# Side-chain preferences of an antibody Fv against an acyl carrier protein

An arginine on a helix marked the centre of the site, offering a binder both a charged tip for hydrogen bonding and a long stem for packing. It belonged to the target, an acyl carrier protein from Streptomycetaceae. All structures and changes in binding described here were predicted by computation, and none was checked by measurement.

Target sequence: MTDQQQPAPAIHPRLRDLLVHELRIEPDALNPTSTLAAIGLDSLAEVELSVLLTEEFGTPVTEDQITGLHTLENLNRFFISTSQEG

Starting Fv: VH: EVQLVESGGGLVKPGGSLRLSCAASGYTFEDYFIHWVRQAPGKGLEWIGYIWLLAGLIHYNEKFKTRFTISVDKAKNSAYLQMNSLRAEDTAVYYCTRDSDYNQALEYWGQGTLVTVSS VL: DIQMTQSPSSLSASVGDRVTITCRASEDIYGYLAWYQQKPGKVPKLLIYDASTLQTGVPSRFSGTGSGTDYTLTISSLQPEDVATYFCQQAVSRSWTFGQGTKLEIK

Backbone model:
Amino acid sequence: MTDQQQPAPAIHPRLRDLLVHELRIEPDALNPTSTLAAIGLDSLAEVELSVLLTEEFGTPVTEDQITGLHTLENLNRFFISTSQEG
Amino acid sequence: EVQLVESGGGLVKPGGSLRLSCAASGYTFEDYFIHWVRQAPGKGLEWIGYIWLLAGLIHYNEKFKTRFTISVDKAKNSAYLQMNSLRAEDTAVYYCTRDSDYNQALEYWGQGTLVTVSS
Amino acid sequence: DIQMTQSPSSLSASVGDRVTITCRASEDIYGYLAWYQQKPGKVPKLLIYDASTLQTGVPSRFSGTGSGTDYTLTISSLQPEDVATYFCQQAVSRSWTFGQGTKLEIK
Repeated sequence: MTDQQQPAPAIHPRLRDLLVHELRIEPDALNPTSTLAAIGLDSLAEVELSVLLTEEFGTPVTEDQITGLHTLENLNRFFISTSQEG
Repeated sequence: EVQLVESGGGLVKPGGSLRLSCAASGYTFEDYFIHWVRQAPGKGLEWIGYIWLLAGLIHYNEKFKTRFTISVDKAKNSAYLQMNSLRAEDTAVYYCTRDSDYNQALEYWGQGTLVTVSS
Repeated sequence: DIQMTQSPSSLSASVGDRVTITCRASEDIYGYLAWYQQKPGKVPKLLIYDASTLQTGVPSRFSGTGSGTDYTLTISSLQPEDVATYFCQQAVSRSWTFGQGTKLEIK
């Protein structure tokens, strides 16, 4: 698990909301350094997440892109880096 | 140790083109963002854009999108900034930078390469 | 784009003084804020990330606080080597933005 001496950065509130409320991932499991599998994001949840993110961004997000990220912190980076701005 | 070395700067006339190179070493190239940032003489920092190979993402500051292109050669662990239709206001030191392991900040900076656009 | 506005644009302080520099974002950036130091003639150096976490090797006199749109960099006891321009930067969206910079001088 994480062995950090400093507080880890928060997961983007909107991504957190999608993971917790839409995918029913336990809030306490959302450790940024954890693998996607360790937080409970199995293959079915990754498909569902790809659909949710496609809707969120208005551009295609594939399951392969999500699988390739490996960790929650990379998923967070992906979410932020794909986020539209006004 | 992580190192980033920019090259390709120089003097160019308005309307001309230059390609800047960033040779990266000491880490797994595709795992991290590479950004281009510039600083005009006596001015602040201006973000140009980034590439992140792991996720297949490229994104630009809208100001540069039509004239500047970021690309990579993974085999050479190198990123490039192609700059076209250069103008006097493009005169600046150009940096390549890499993000840190966990956070979204620019941890490693190259030494910069100077581009001067002048008649 | 999210605009980042730093205050003040410049300041002058004495060795030993407590110095604060502020950065305001045009919208909530959720703590995705970094501070950089650029000494004269040098490349920028990361000081603080995630609003409040010190980068390795940065002296403990530097600290960051803030949330939402308002963030602060503090130097608890100014030293001569802290003469530099300081920049904040947000990374909450795909487009990154720097503040305009704050030039710090010693009286």

Binder residues are marked HC (heavy chain) or LC (light chain) and numbered sequentially along each chain; unmarked residues are the target's. Initially, that arginine, R77, lay against HC F33 and HC W52 and hydrogen-bonded to the backbone of the third HC loop.

## 1. LC position 92

Mutating V to I at position 92, in the third LC loop, was expected to enhance affinity. The valine had only grazed target H12 and I80, whereas isoleucine rested against H12, suggesting that its extra carbon filled a gap. Nearby, LC R94 exchanged packing on S83 and Q84 for a hydrogen bond to the S83 backbone. This variant became the running best.

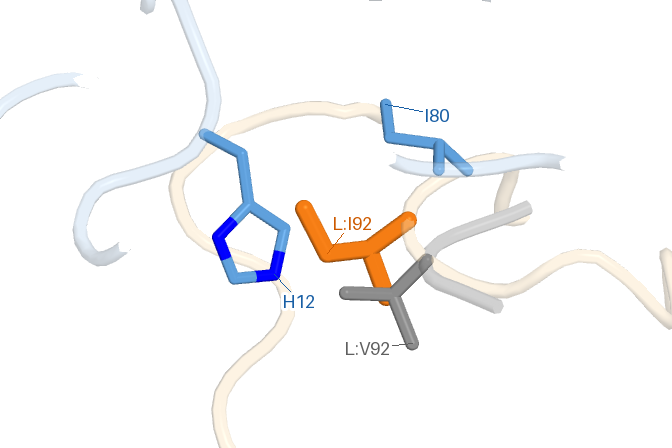
LC V (gray) to I (orange) at position 92, with target H12 and I80 in blue. Throughout, dashed lines are the polar contacts of just the one model drawn; some don't hold up in repeat predictions, and the text doesn't count them.

## 2. HC position 100

S to P at position 100, in the third HC loop, was expected to reduce affinity and was not kept. The backbone hydrogen bond to target R77 survived, but LC D50 lost its packing on P9, while LC D1 moved away from the like-charged E85. Proline may have constrained the loop, although the local contacts did not explain the loss.

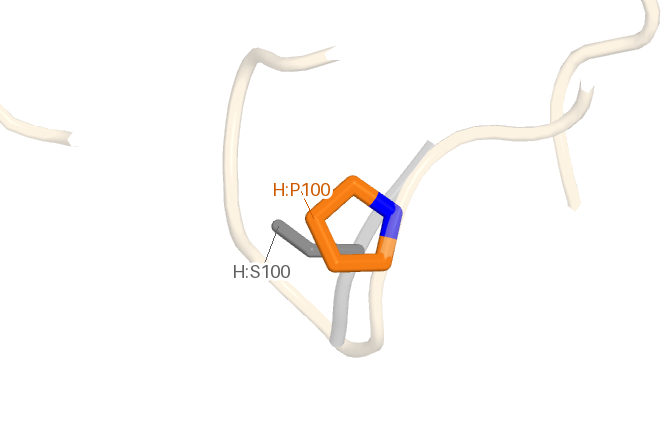
HC S to P at position 100.

## 3. LC position 32

A large reduction in affinity was expected from Y to L at position 32, in the first LC loop. The tyrosine had packed against target P9 and I80 and hydrogen-bonded to N76 and the H12 backbone. With leucine, which has neither ring nor hydroxyl, the Fv could not be placed reliably on the target. Tyrosine was retained.

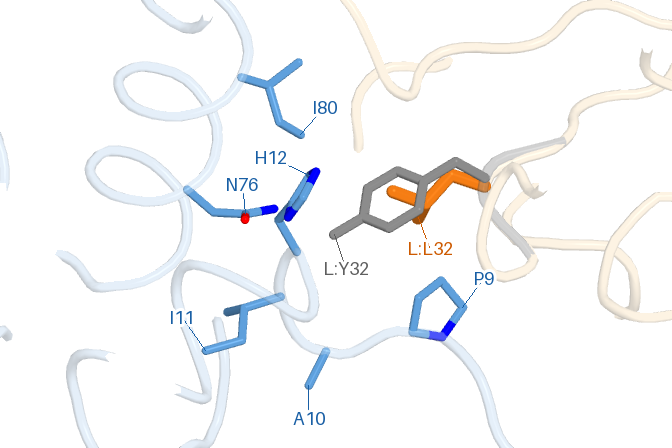
LC Y to L at position 32, overlaid on the earlier pose, with target P9, H12, N76 and I80.

## 4. HC position 102

The variant with Y to F at position 102, in the third HC loop, was expected to enhance affinity and became the running best. Tyrosine had brushed target E73 and R77; phenylalanine settled against T33. Removing the hydroxyl may have let the ring fit more closely, apparently outweighing the loss of the bond between LC R94 and the S83 backbone.

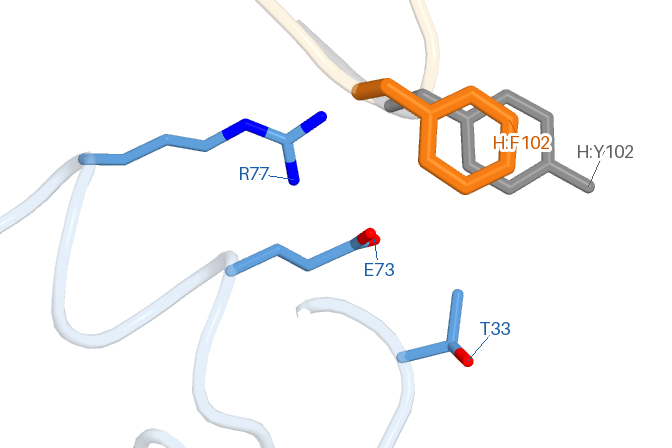
HC Y to F at position 102, with target T33, E73 and R77.

## 5. LC position 31

G to D at position 31, in the first LC loop, was expected to leave affinity essentially unchanged. Neither residue made a lasting contact with the target, and a new hydrogen bond from HC Y50 to S81 brought no evident benefit. The running best stood.

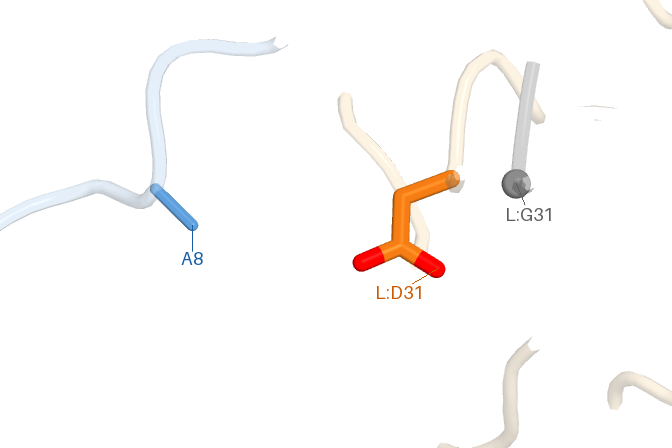
LC G to D at position 31, with target A8.

## 6. HC position 101

Reduced affinity was expected for D to Y at position 101, in the third HC loop. Both residues bonded to target R77 through their backbone, so the ring seemingly added bulk without finding a partner. The variant was set aside.

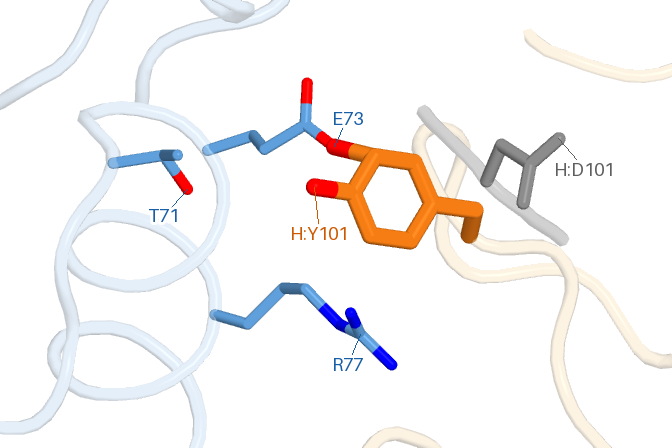
HC D to Y at position 101, with target T71, E73 and R77.

## 7. HC position 57 and LC positions 31 and 50

Together, HC L to I at position 57, LC G to D at position 31 and LC D to E at position 50 were expected to enhance affinity. In the second HC loop, isoleucine covered target F78 and S81 as leucine had, and HC Y50 gained packing on S81. In the second LC loop, the longer acid lay against P9 instead of A8. LC D31, neutral when tried alone, still lacked a stable contact. The gain probably came from one or both of the other mutations, and all three entered the running best.

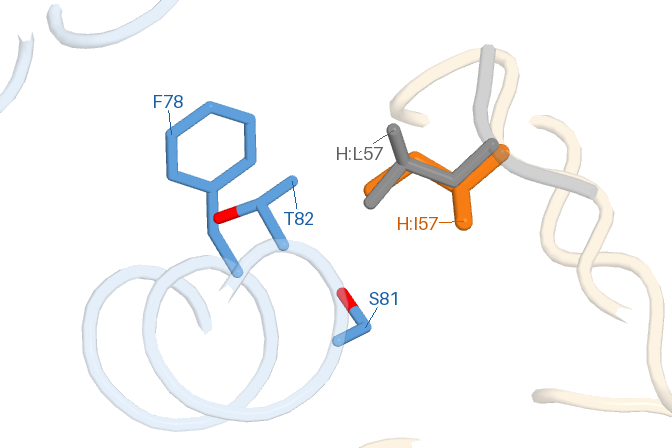
HC L to I at position 57, with target F78, S81 and T82.

## 8. LC position 93

No appreciable change in affinity was expected from S to V at position 93, in the third LC loop. Serine had skimmed target I80 and E85, while valine packed against E85. Nonpolar contact with a charged residue near the chain's end may have been worth little, and serine stayed.

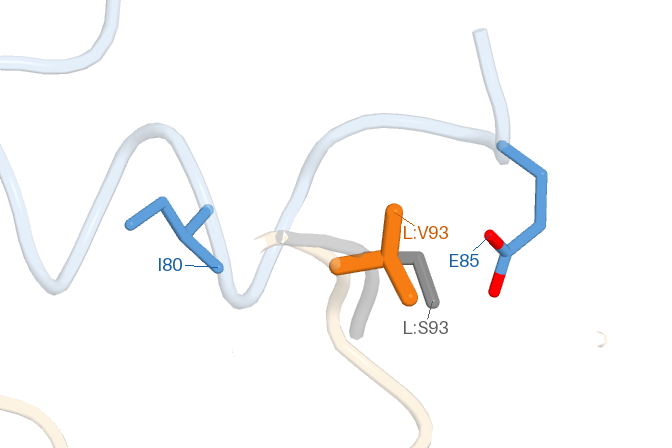
LC S to V at position 93, with target I80 and E85.

## 9. HC position 57

HC I to T at position 57 was expected to reduce affinity sharply. Isoleucine had packed against target F78 and S81, but the smaller, polar threonine left F78 and only grazed S81 and T82. Elsewhere, HC D101 approached the like-charged E73, and new hydrogen bonds from HC D31 and HC Y50 did not compensate. Lost hydrophobic cover of F78 was the likeliest cause, and isoleucine was kept.

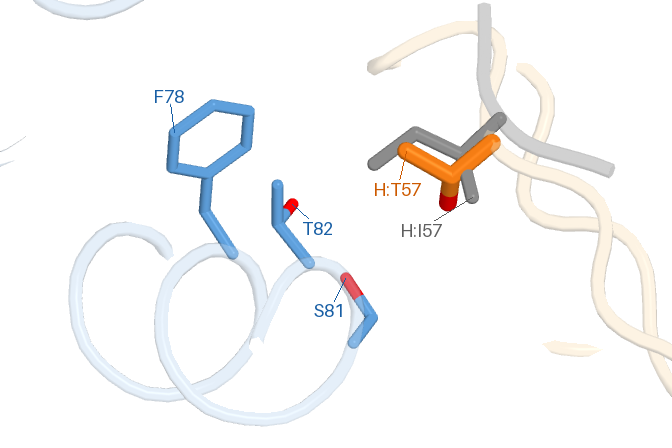
HC I to T at position 57, with target F78, S81 and T82.

## 10. HC positions 57 and 102 and LC position 50

Three reversions, HC I to L at position 57, HC F to Y at position 102 and LC E to D at position 50, were expected to reduce affinity. Leucine preserved the contacts with target F78 and S81, and tyrosine reached T33, whereas phenylalanine in the running best only brushed E73. The shorter LC acid loosened its hold on P9. These mixed changes singled out no cause, and none of the reversions was adopted.

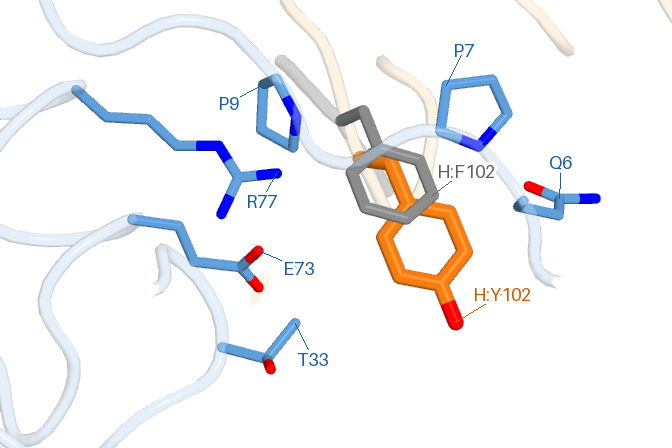
HC F to Y at position 102, with target P9, T33, E73 and R77.

## 11. HC positions 56 and 101 and LC position 91

Combining HC G to N at position 56, HC D to Y at position 101 and LC A to G at position 91 was expected to enhance affinity, giving a new running best. HC Y101 kept the backbone bond to target R77, but now also hydrogen-bonded to T71 and lay across E73, N74 and R77. HC position 56 remained without stable contact, and LC position 91 still only skimmed I80. R77 gained a backbone partner in HC D31 and lost one in HC S100, while HC F102 reached P32.

Because the same tyrosine had been unfavorable in variant 6, its benefit appeared to depend on context. The accompanying mutations, or those from variant 7, may have let the loop seat the ring.

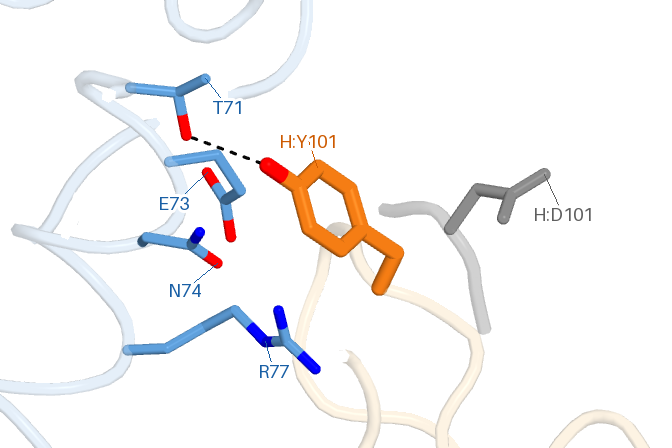
HC D to Y at position 101, with target T71, E73, N74 and R77.

## 12. LC position 49

Y to F at position 49, in the LC framework, was expected to leave affinity about the same. Only a glancing contact with target Q6 disappeared, suggesting that the hydroxyl contributed little. The mutation was not carried forward.

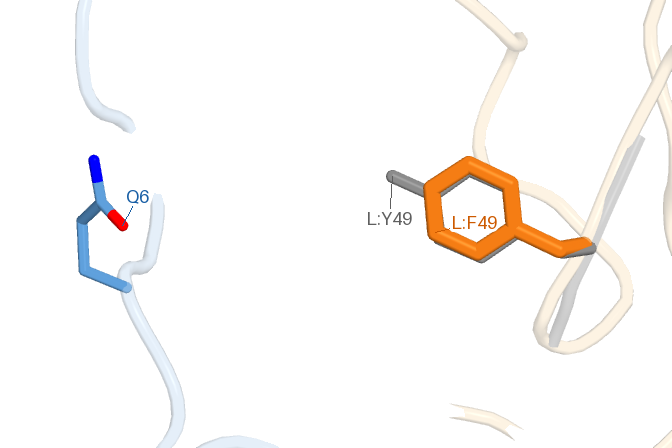
LC Y to F at position 49, with target Q6.

## 13. HC positions 31 and 32 and LC position 94

HC D to E at position 31, HC Y to E at position 32 and LC R to K at position 94 were jointly expected to reduce affinity greatly. The two positions in the first HC loop lost, respectively, a backbone bond and a light contact with target R77. Lysine still lay against S81 but lacked the arginine's bond to that backbone and its packing on E85. HC F33 also left S81 and HC Y101 lost its bond to T71, though HC L54 and HC Q104 gained packing. No single mutation could be blamed, and the variant was discarded.

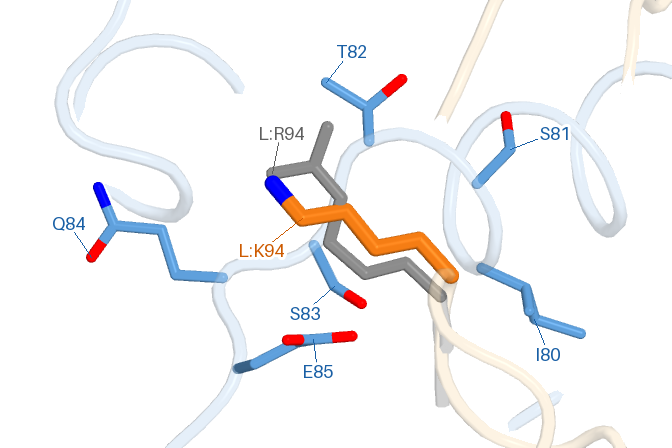
LC R to K at position 94, with target I80 through E85.

## 14. HC positions 52 and 101 and LC position 94

With HC W to Y at position 52, HC Y to T at position 101 and LC R to K at position 94, a steep reduction in affinity was expected. No reliable binding arrangement emerged, and the running best was unchanged. The tryptophan had spanned target L69, N74, R77 and F78, so shrinking it along with HC Y101 plausibly removed much of the packing around R77. The lysine may also have weakened the link to S81.

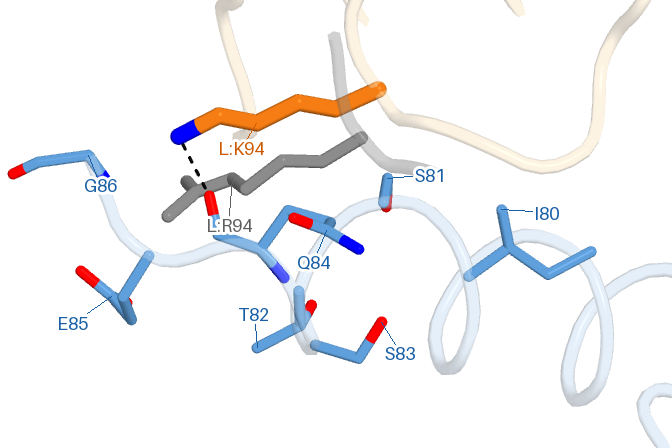
LC R to K at position 94, with target I80 through G86.

## 15. HC positions 54 and 104 and LC position 56

HC L to I at position 54, HC Q to K at position 104 and LC T to Y at position 56 were expected to reduce affinity severely and were not kept. Again, the complex could not be modelled with confidence. Beforehand, HC L54 had grazed target G68 and N74, HC Q104 had rested on I80, and LC T56 had made no lasting contact. Repulsion between the lysine and R77 was one possible cause, but it was never tested alone.

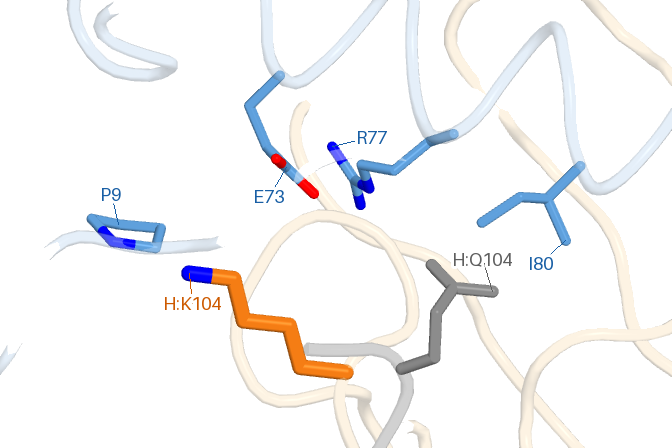
HC Q to K at position 104, overlaid on the earlier pose, with target P9, E73, R77 and I80.

## The resulting design and the preferences of the site

Variant 11 was the best overall, with a confidently modelled interface and an expected affinity far above that of the starting Fv.

Final Fv: VH: EVQLVESGGGLVKPGGSLRLSCAASGYTFEDYFIHWVRQAPGKGLEWIGYIWLLANIIHYNEKFKTRFTISVDKAKNSAYLQMNSLRAEDTAVYYCTRDSYFNQALEYWGQGTLVTVSS VL: DIQMTQSPSSLSASVGDRVTITCRASEDIYDYLAWYQQKPGKVPKLLIYEASTLQTGVPSRFSGTGSGTDYTLTISSLQPEDVATYFCQQGISRSWTFGQGTKLEIK

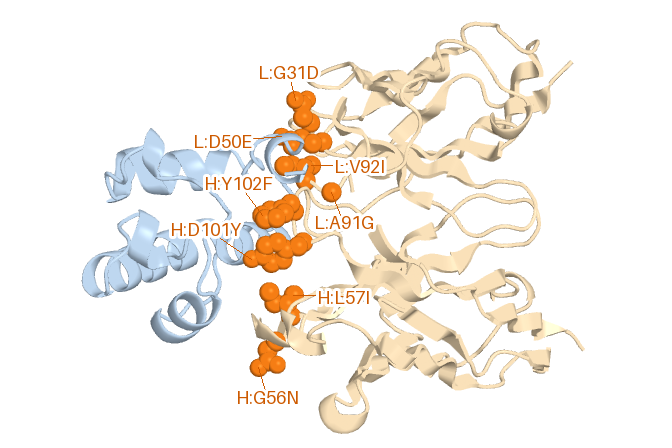
The final complex, with the target pale blue, the binder pale orange and side chains that differ from the start as orange spheres.

The predictions favored surrounding target R77 with the aromatic rings of HC F33, HC W52 and HC Y101, backed by a salt bridge from HC D99. HC Y101 was favored only in a background that included HC N56 and LC G91. Around this core, the models preferred a hydrophobic HC I57 against F78, phenylalanine at HC position 102 near T33, and LC I92 against H12. LC Y32 supplied both a ring for I80 and hydrogen bonds to N76 and the H12 backbone, while HC Q104 met I80 and LC R94 linked S81 and E85.

The predictions argued against leucine at LC position 32, a small polar residue at HC position 57 and proline at HC position 100. Less specifically, they disfavored combinations that shrank the rings around R77, put glutamates in the first HC loop, or placed lysine at HC position 104 or LC position 94. The peripheral mutations tried at LC positions 31, 49 and 93 made little predicted difference.